# Designing a minibinder for a DUF4296 protein

The target is a DUF4296 domain-containing protein from Candidatus Thermokryptus mobilis, possibly just one domain of it. Its site is a mostly helical surface where aromatic and aliphatic side chains lie among charged and polar ones.

Target sequence: MGFKWVCCLIFLALFFSCRSGKGKSDDKFVEVYGEVLLLSEKFSSDSLLLKAKVDSLLKSKKMSYQQFDSLSRVYSENPKRWVEFFDKVKRYIDEKSSNASRNR

Starting binder, 90 residues: DVSEFLKKEKKKLAKKFIKAIKKIPKSDDEEGRPIKIVKILLDLIIELLEKVIENPDDYGGKEVKELIKLVRRMLQQLKFSVRLRRLQRA

Predicted starting complex, target first:
């Protein structure tokens, strides 16, 4: 009786630990990646302004350029993960453009 | 052979990208046009990667690796990381 009850408690604790750890870094990187792409397109003709905008963005997200580049490489090793990532980036951009239209 | 494959895929993507960009309404403001351009690029990249995933018999391991490198280079061309490094030297 007590063994099965203890196993359930251990399982629940492990389940909660797994849930809380993994999603947040992906969401932040998705947002940063989408913003970098938009800045690159918007300021493609002004490299100094583009650099300033990207430096500001990365600083505000507490992310170094090296972190950003490193995370990009992780997804590029698996085409399926890369598609899933780009779908998330596209959804972020869609959500951002919808909010912008509403605010105007 | 892999080089010819890459040239063909690059040419297809460039043609699709240019065609899609030309359809963007000229009335779009500075904020709307970059959003639509980036969405078009992402759609094309997703389409290419899905072709690779769904057709494993058509794409050997070497072709897959070279396509992944092509997508990475296209993203790096849009990403200013190379441009930023050049500016830091000036």
């Amino acid at each position: 009786m007590g063994f099965k009850w203890v196993c359930c408690l251990i399982f629940l604790a492990l389940f909660f630990s797994c849930r809380s750890g993994k999603g947040k870094s992906d969401d932040k990187f998705v947002e940063v990646y989408g913003e970098v792409l938009l800045l690159s397109e918007k300021f493609s003709s002004d490299s100094l302004l583009l650099k300033a905008k990207v430096d500001s963005l990365l600083k505000s997200k507490k992310m170094s350029y090296q972190q950003f580049d490193s995370l990009s490489r992780v997804y590029s090793e698996n085409p399926k993960r890369w598609v899933e990532f780009f779908d998330k980036v596209k959804r972020y951009i869609d959500e951002k453009s919808s909010n912008a239209s509403r605010n105007r | 052979d892999v080089s010819e494959f890459l040239k063909k895929e690059k040419k297809k993507l460039a043609k699709k990208f240019i065609k899609a960009i030309k359809k963007i309404p000229k009335s779009d403001d500075e904020e709307g046009r970059p959003i639509k351009i980036v969405k078009i690029l992402l759609d094309l990249i997703i389409e290419l990667l899905e072709k690779v995933i769904e057709n494993p018999d058509d794409y050997g391991g070497k072709e897959v690796k070279e396509l992944i490198k092509l997508v990475r280079r296209m993203l790096q061309q849009l990403k200013f990381s190379v441009r930023l490094r050049r500016l830091q030297r000036a």

All structures here are computed, and each outcome describes a change in binding that is predicted rather than measured. Every variant is built on and compared with the incumbent, the best design so far. Replacements and numbered helices always belong to the binder.

## The contact faces of helices 2 and 3

Problem: What follows from E to S at position 31, L to F at 42 and L to E at 84? E31 forms a salt bridge with target K42, L42 rests against target L37, F86, V89 and K90, and L84 has no steady partner.

Solution: Predicted affinity is lower, and the starting design stays. The variant cannot be placed reliably on the target. Phenylalanine may crowd the hydrophobic patch, though the other replacements could also be responsible.

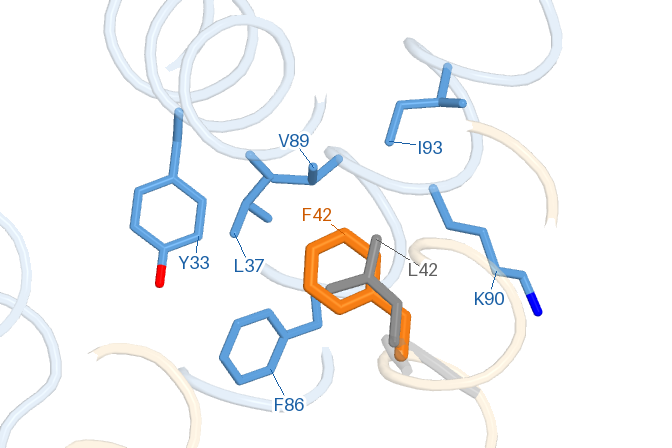
L to F at position 42 near target L37, F86, V89 and K90, with the old side chain gray, the new one orange and target residues blue. Each close-up shows one of several predicted models, with close polar atoms joined by dashes; some don't hold up in repeat predictions, and the text doesn't count them.

Problem: What about E to M at position 31, L to R at 42 and I to P at 68? Besides the contacts just described, I68 touches target S76, P79 and W82.

Solution: This set is predicted to be severely damaging, and no dependable binding arrangement emerges. Burying a charge and putting proline in a helix are both plausible causes.

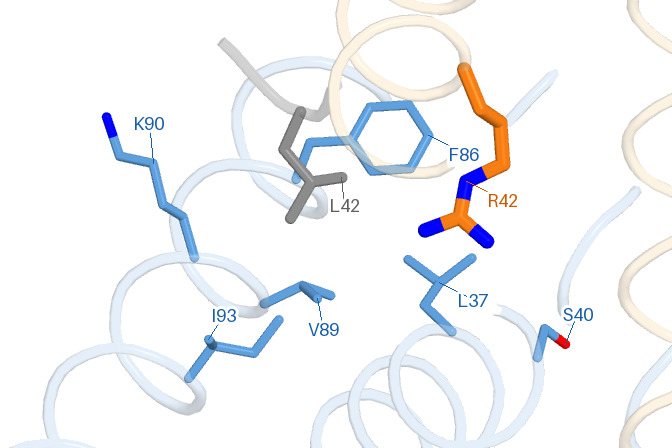
L to R at position 42 near target L37, F86 and V89, with the variant overlaid on the earlier design's pose.

Problem: How does the binder respond to E to A at position 31, R to Q at 72 and R to N at 85? E31 pairs with target K42, and R85 has no steady partner. R72 hydrogen-bonds to target S76 and touches W82, close to the like-charged R73.

Solution: The replacements are predicted to be tolerated, with no gain, and are not kept. Q72 retains the target S76 and W82 contacts, A31 loses its partner, and N85 grazes target K51. Relief of repulsion may offset the lost salt bridge, or neither may matter much.

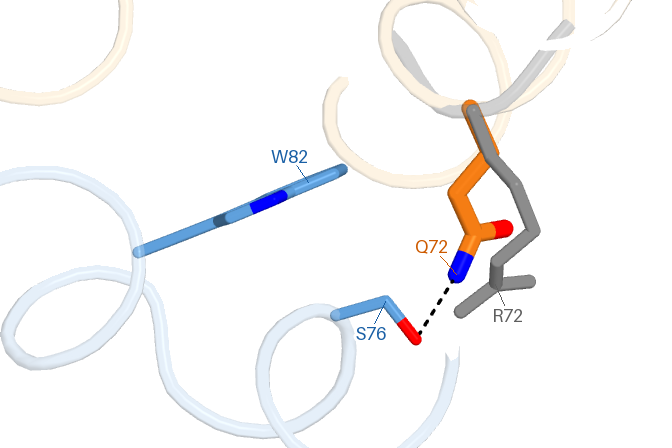
R to Q at position 72, with target S76 and W82.

Problem: What comes of I to M at position 68, L to F at 78 and K to L at 79? I68 lies against target S76, P79 and W82, L78 makes a backbone hydrogen bond to target S40, and K79 only brushes target Y33, V36, L37, S40 and F68.

Solution: The variant comes out ahead in the prediction and becomes the incumbent. M68 touches target N78, P79 and W82, F78 covers target L37, S40 and E41, and L79 settles on target Y33, V36 and L37. Leucine probably suits this nonpolar surface better than lysine, but no replacement can be credited alone.

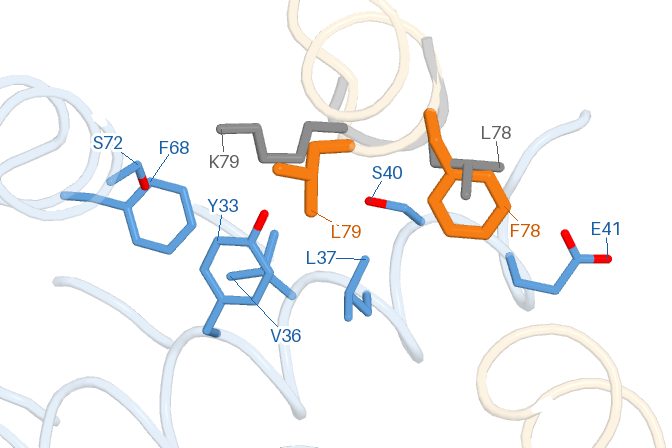
K to L at position 79 and L to F at 78, with target Y33, V36, L37, S40 and E41.

Problem: Does branching matter in L to I at position 75, which contacts target W82 and F86?

Solution: Predicted affinity is essentially unchanged, so leucine stays. I75 meets the same rings, and binder L84 gains contact with target Y65. Either isomer seems adequate here.

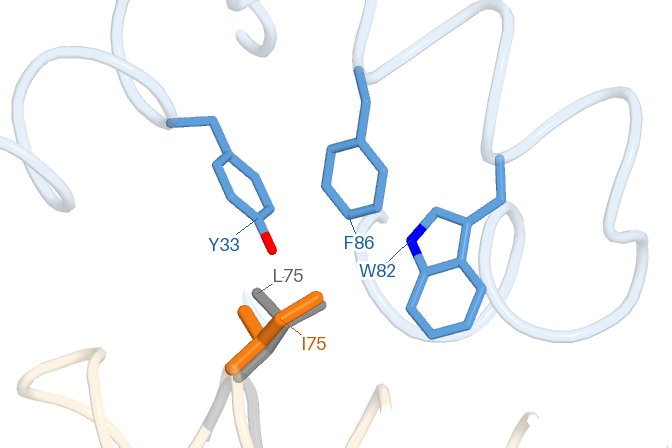
L to I at position 75, with target Y33, W82 and F86.

## Along helix 2 and across to helices 3 and 4

Problem: What happens with P to D at position 34, I to Q at 35 and L to F at 42? P34 touches target E41 and K42, I35 touches target L38 and S97, and L42 sits on the patch around target F86.

Solution: Predicted affinity decreases sharply, and the binder's placement is uncertain. Phenylalanine at 42 is again suspect, but D34 could also repel target E41, and Q35 removes a nonpolar partner for target L38.

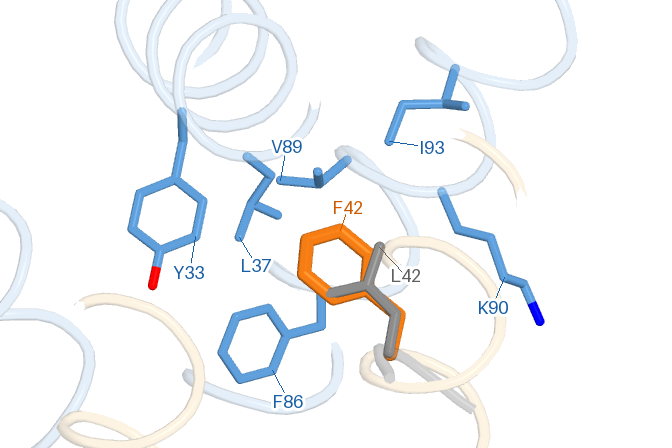
L to F at position 42 near target L37, F86 and V89, with the variant overlaid on the earlier design's pose.

Problem: How do L to M at position 42, D to M at 43 and M to Y at 68 fare? L42 contacts target L37, F86, V89 and K90, D43 forms a salt bridge with that K90, and M68 touches target N78, P79 and W82.

Solution: They come out far behind in the prediction. M42 no longer reaches target K90, M43 touches it without a charge pair, and Y68 keeps only target P79 and W82. The missing salt bridge may contribute, along with poorer fit.

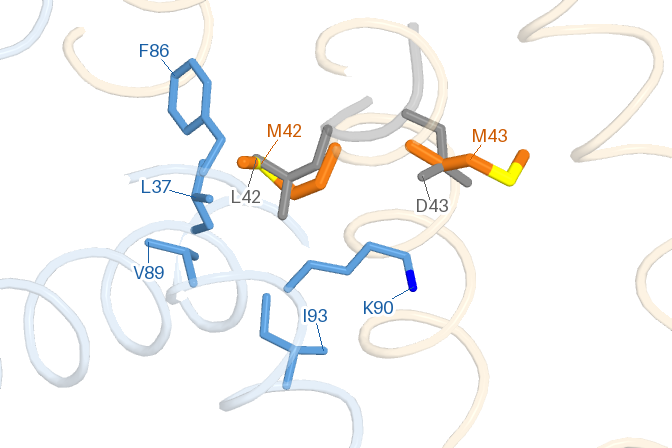
L to M at position 42 and D to M at 43, with target L37, F86, V89 and K90.

Problem: What results from D to F at position 43, M to V at 68, F to L at 80 and R to L at 83? D43 pairs with target K90, and M68 touches target N78, P79 and W82. F80 contacts target V36, L50, V54 and Y65, while R83 hydrogen-bonds to the backbone of target S44.

Solution: The combination is predicted to be damaging and is dropped. F43 finds no steady partner, V68 misses target N78, and L80 merely skims target Y65. L83 meets target V54, while binder L84 leaves target K51. Losing both the salt bridge and aromatic packing probably outweighs the new contact.

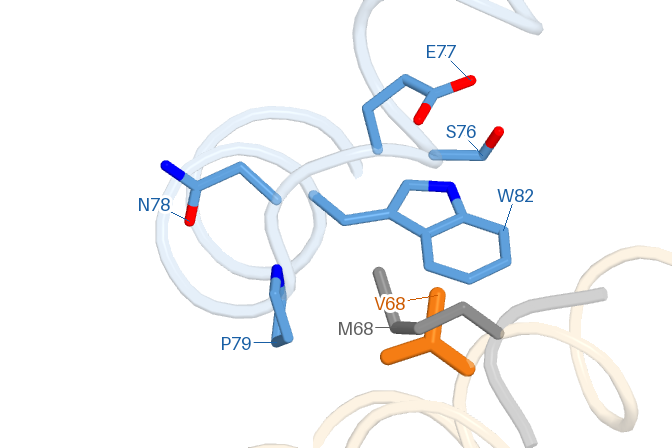
M to V at position 68, with target N78, P79 and W82.

Problem: What is the effect of R to Y at position 72, where arginine hydrogen-bonds to target S76?

Solution: Predicted affinity increases, giving a new incumbent. Y72 lies against target S72, R73 and S76. Binder L79 gains target F68, while binder M68 loses target N78. The ring's broader packing is the likely benefit, since the earlier variant with neutral glutamine here brought no gain.

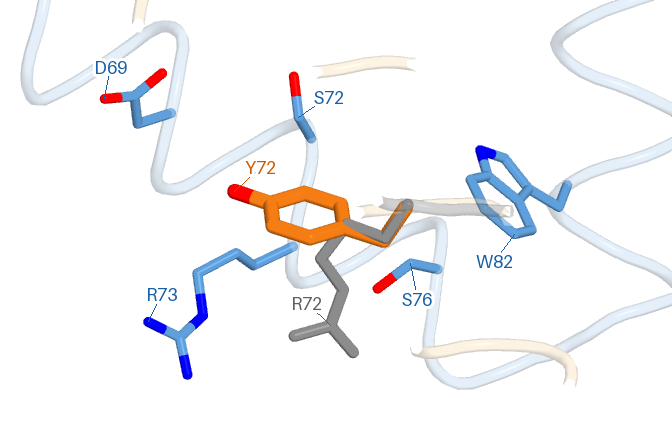
R to Y at position 72, with target D69, S72, R73 and S76.

Problem: What about P to V at position 34, I to F at 35, V to R at 64 and Q to F at 88? P34 touches target E41 and K42, I35 touches target L38 and S97, V64 grazes target P79, and Q88 has no steady partner.

Solution: The set is predicted to be advantageous, and all of it carries forward. V34 adds target L38 and F35 adds target K96, though binder F78 loses target E41. R64 and F88 gain no contacts. Fuller nonpolar coverage around target L38 may explain the result, but the replacements are not tested separately.

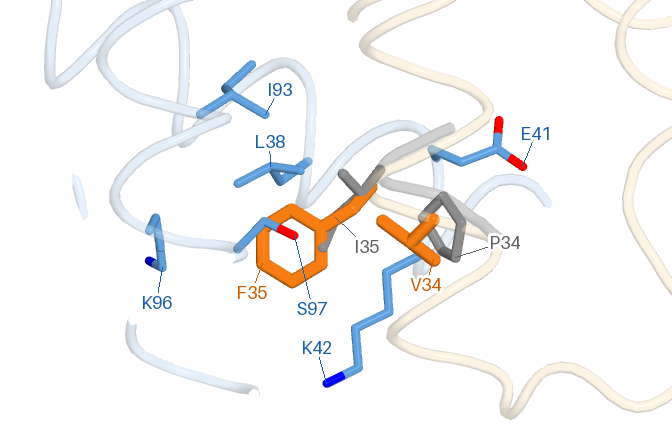
I to F at position 35 and P to V at 34, with target L38, E41, K42, K96 and S97.

## The rim of the interface

Problem: What does K to E at position 69 do, given that this lysine has no steady target contact?

Solution: Predicted affinity holds level, and the incumbent stays. E69 forms a salt bridge with target R73, but competition from water may leave little net benefit.

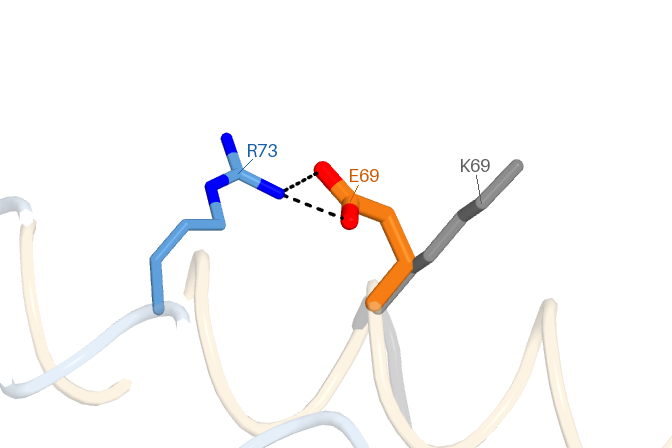
K to E at position 69, with target R73.

Problem: And G to M at position 32, also without a steady partner?

Solution: It comes out about even in the prediction and is not kept. M32 reaches target R104, binder L84 meets target L50, and binder L87 and F88 meet target K51. R104 ends the target chain and may be too mobile to offer much.

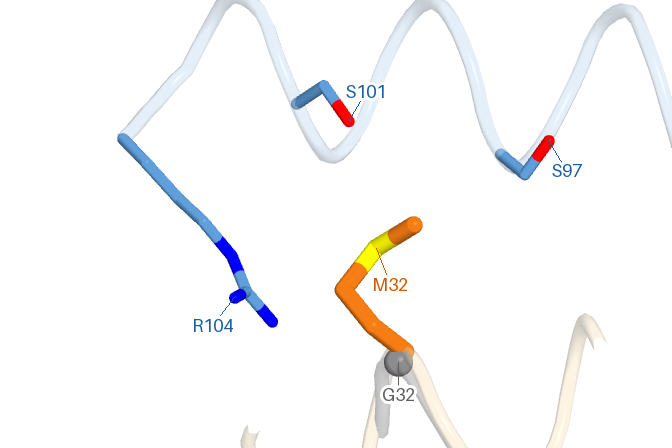
G to M at position 32, with target S97, S101 and R104.

Problem: Does charge matter in R to E at position 83, which now has no steady target contact?

Solution: The reversal is predicted to be tolerated, without displacing the incumbent. E83 only brushes target S47, suggesting that this position contributes little.

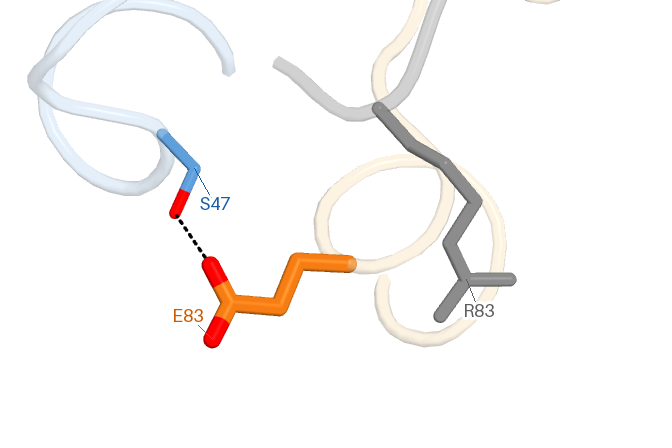
R to E at position 83 near target S47, with the old binder overlaid on the new pose.

Problem: What follows from I to T at position 37, which rests on target E41?

Solution: Predicted affinity barely moves, and isoleucine stays. T37 keeps the contact, so a smaller, more polar residue seems sufficient beside this glutamate.

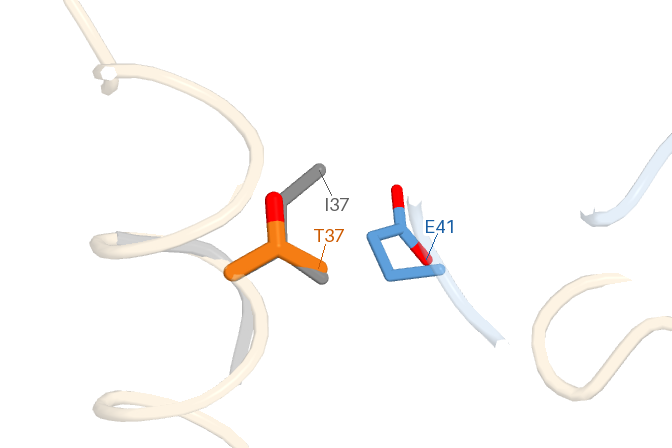
I to T at position 37, with target E41.

Problem: How does Q to R at position 76 fare, where glutamine hydrogen-bonds to target D69?

Solution: The prediction puts it level with the incumbent, which remains. R76 forms a salt bridge with target D69 and a hydrogen bond with target Y65. These contacts do not explain the lack of gain.

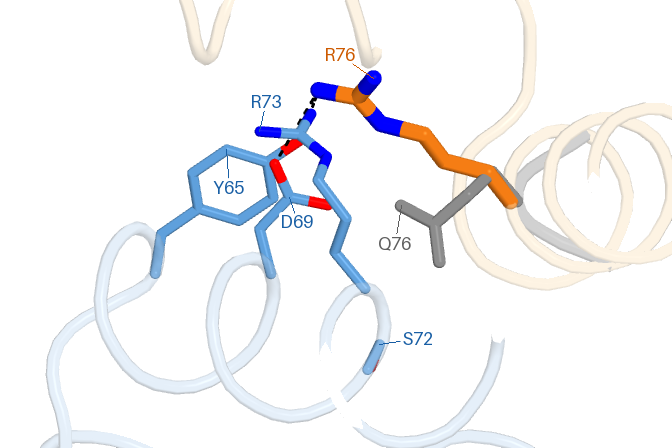
Q to R at position 76, with target Y65, D69, S72 and R73.

## Around target F86, W82 and L38

Problem: What comes of I to V at position 45, which touches target F86?

Solution: Predicted affinity is about the same, so the replacement is not adopted. V45 still reaches the ring, suggesting that the extra carbon is dispensable. Binder L84 also meets target L50 and K51, and binder L87 meets target K51.

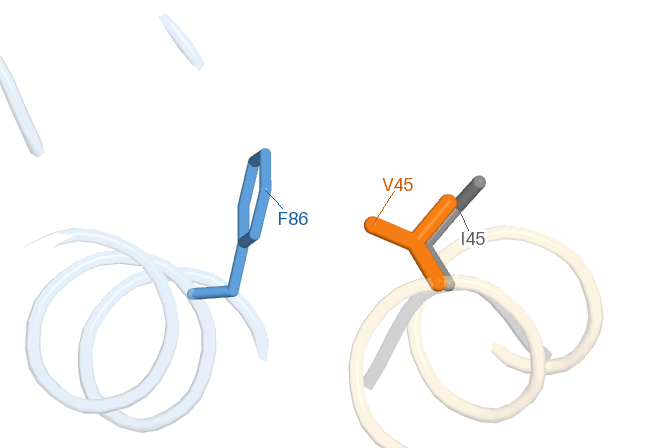
I to V at position 45, with target F86.

Problem: What happens with F to L at position 35, L to Y at 49 and Y to D at 72? F35 touches target L38, K96 and S97, and L49 touches target W82, V83 and F86. Y72 lies along target S72, R73 and S76 and hydrogen-bonds to target D69.

Solution: Predicted affinity is much lower, and the incumbent stays. L35 keeps its partners, Y49 trades target F86 for P79, and D72 has no steady contact. Binder M68 and V71 lose target W82, and binder E50 loses target V83, although helix 4 gains contacts. Tyrosine may wedge the core apart, while aspartate gives up the ring's packing.

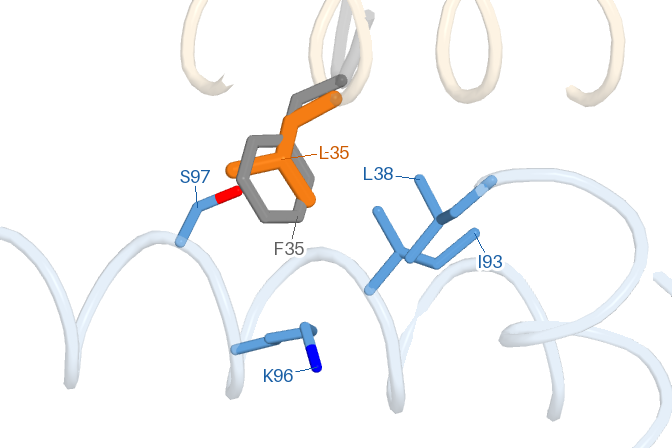
F to L at position 35, with target L38, I93, K96 and S97.

## What the target wants

The best design carries V34, F35, R64, M68, Y72, F78, L79 and F88. It comes out far ahead of the start in the prediction, with a confidently modeled interface.

Its sequence: DVSEFLKKEKKKLAKKFIKAIKKIPKSDDEEGRVFKIVKILLDLIIELLEKVIENPDDYGGKERKELMKLVYRMLQQFLFSVRLRRLFRA

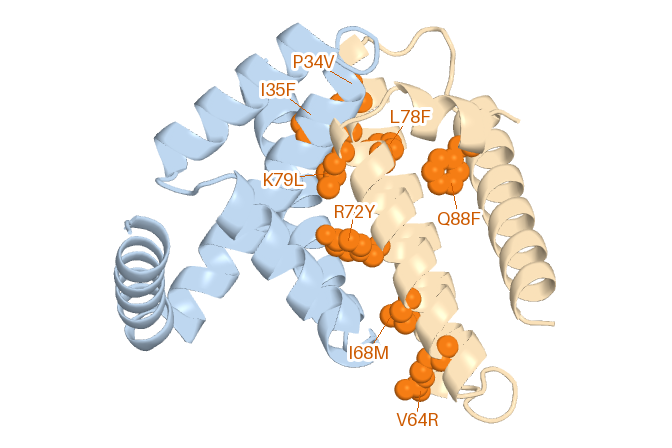
The final complex, with the target pale blue, the binder pale orange and side chains that differ from the start as orange spheres.

The predictions favor an aliphatic core, with binder L42, I45, I46, L49, M68, V71 and L75 covering the surface around target W82 and F86. Valine at 45 and isoleucine at 75 are tolerated. They also favor nonpolar residues at 34, 35, 78 and 79 near target L37 and L38, although those gains come in groups. The clearest single preference is tyrosine at 72, along target S72, R73 and S76.

Binder L42, L49, F80 and the D43 salt bridge to target K90 look worth preserving. Every variant altering them has lower predicted affinity, though always with other replacements present. The predictions thus caution against bulky or charged residues in the core and proline within helix 3, and they show little reward for extra salt bridges at the rim.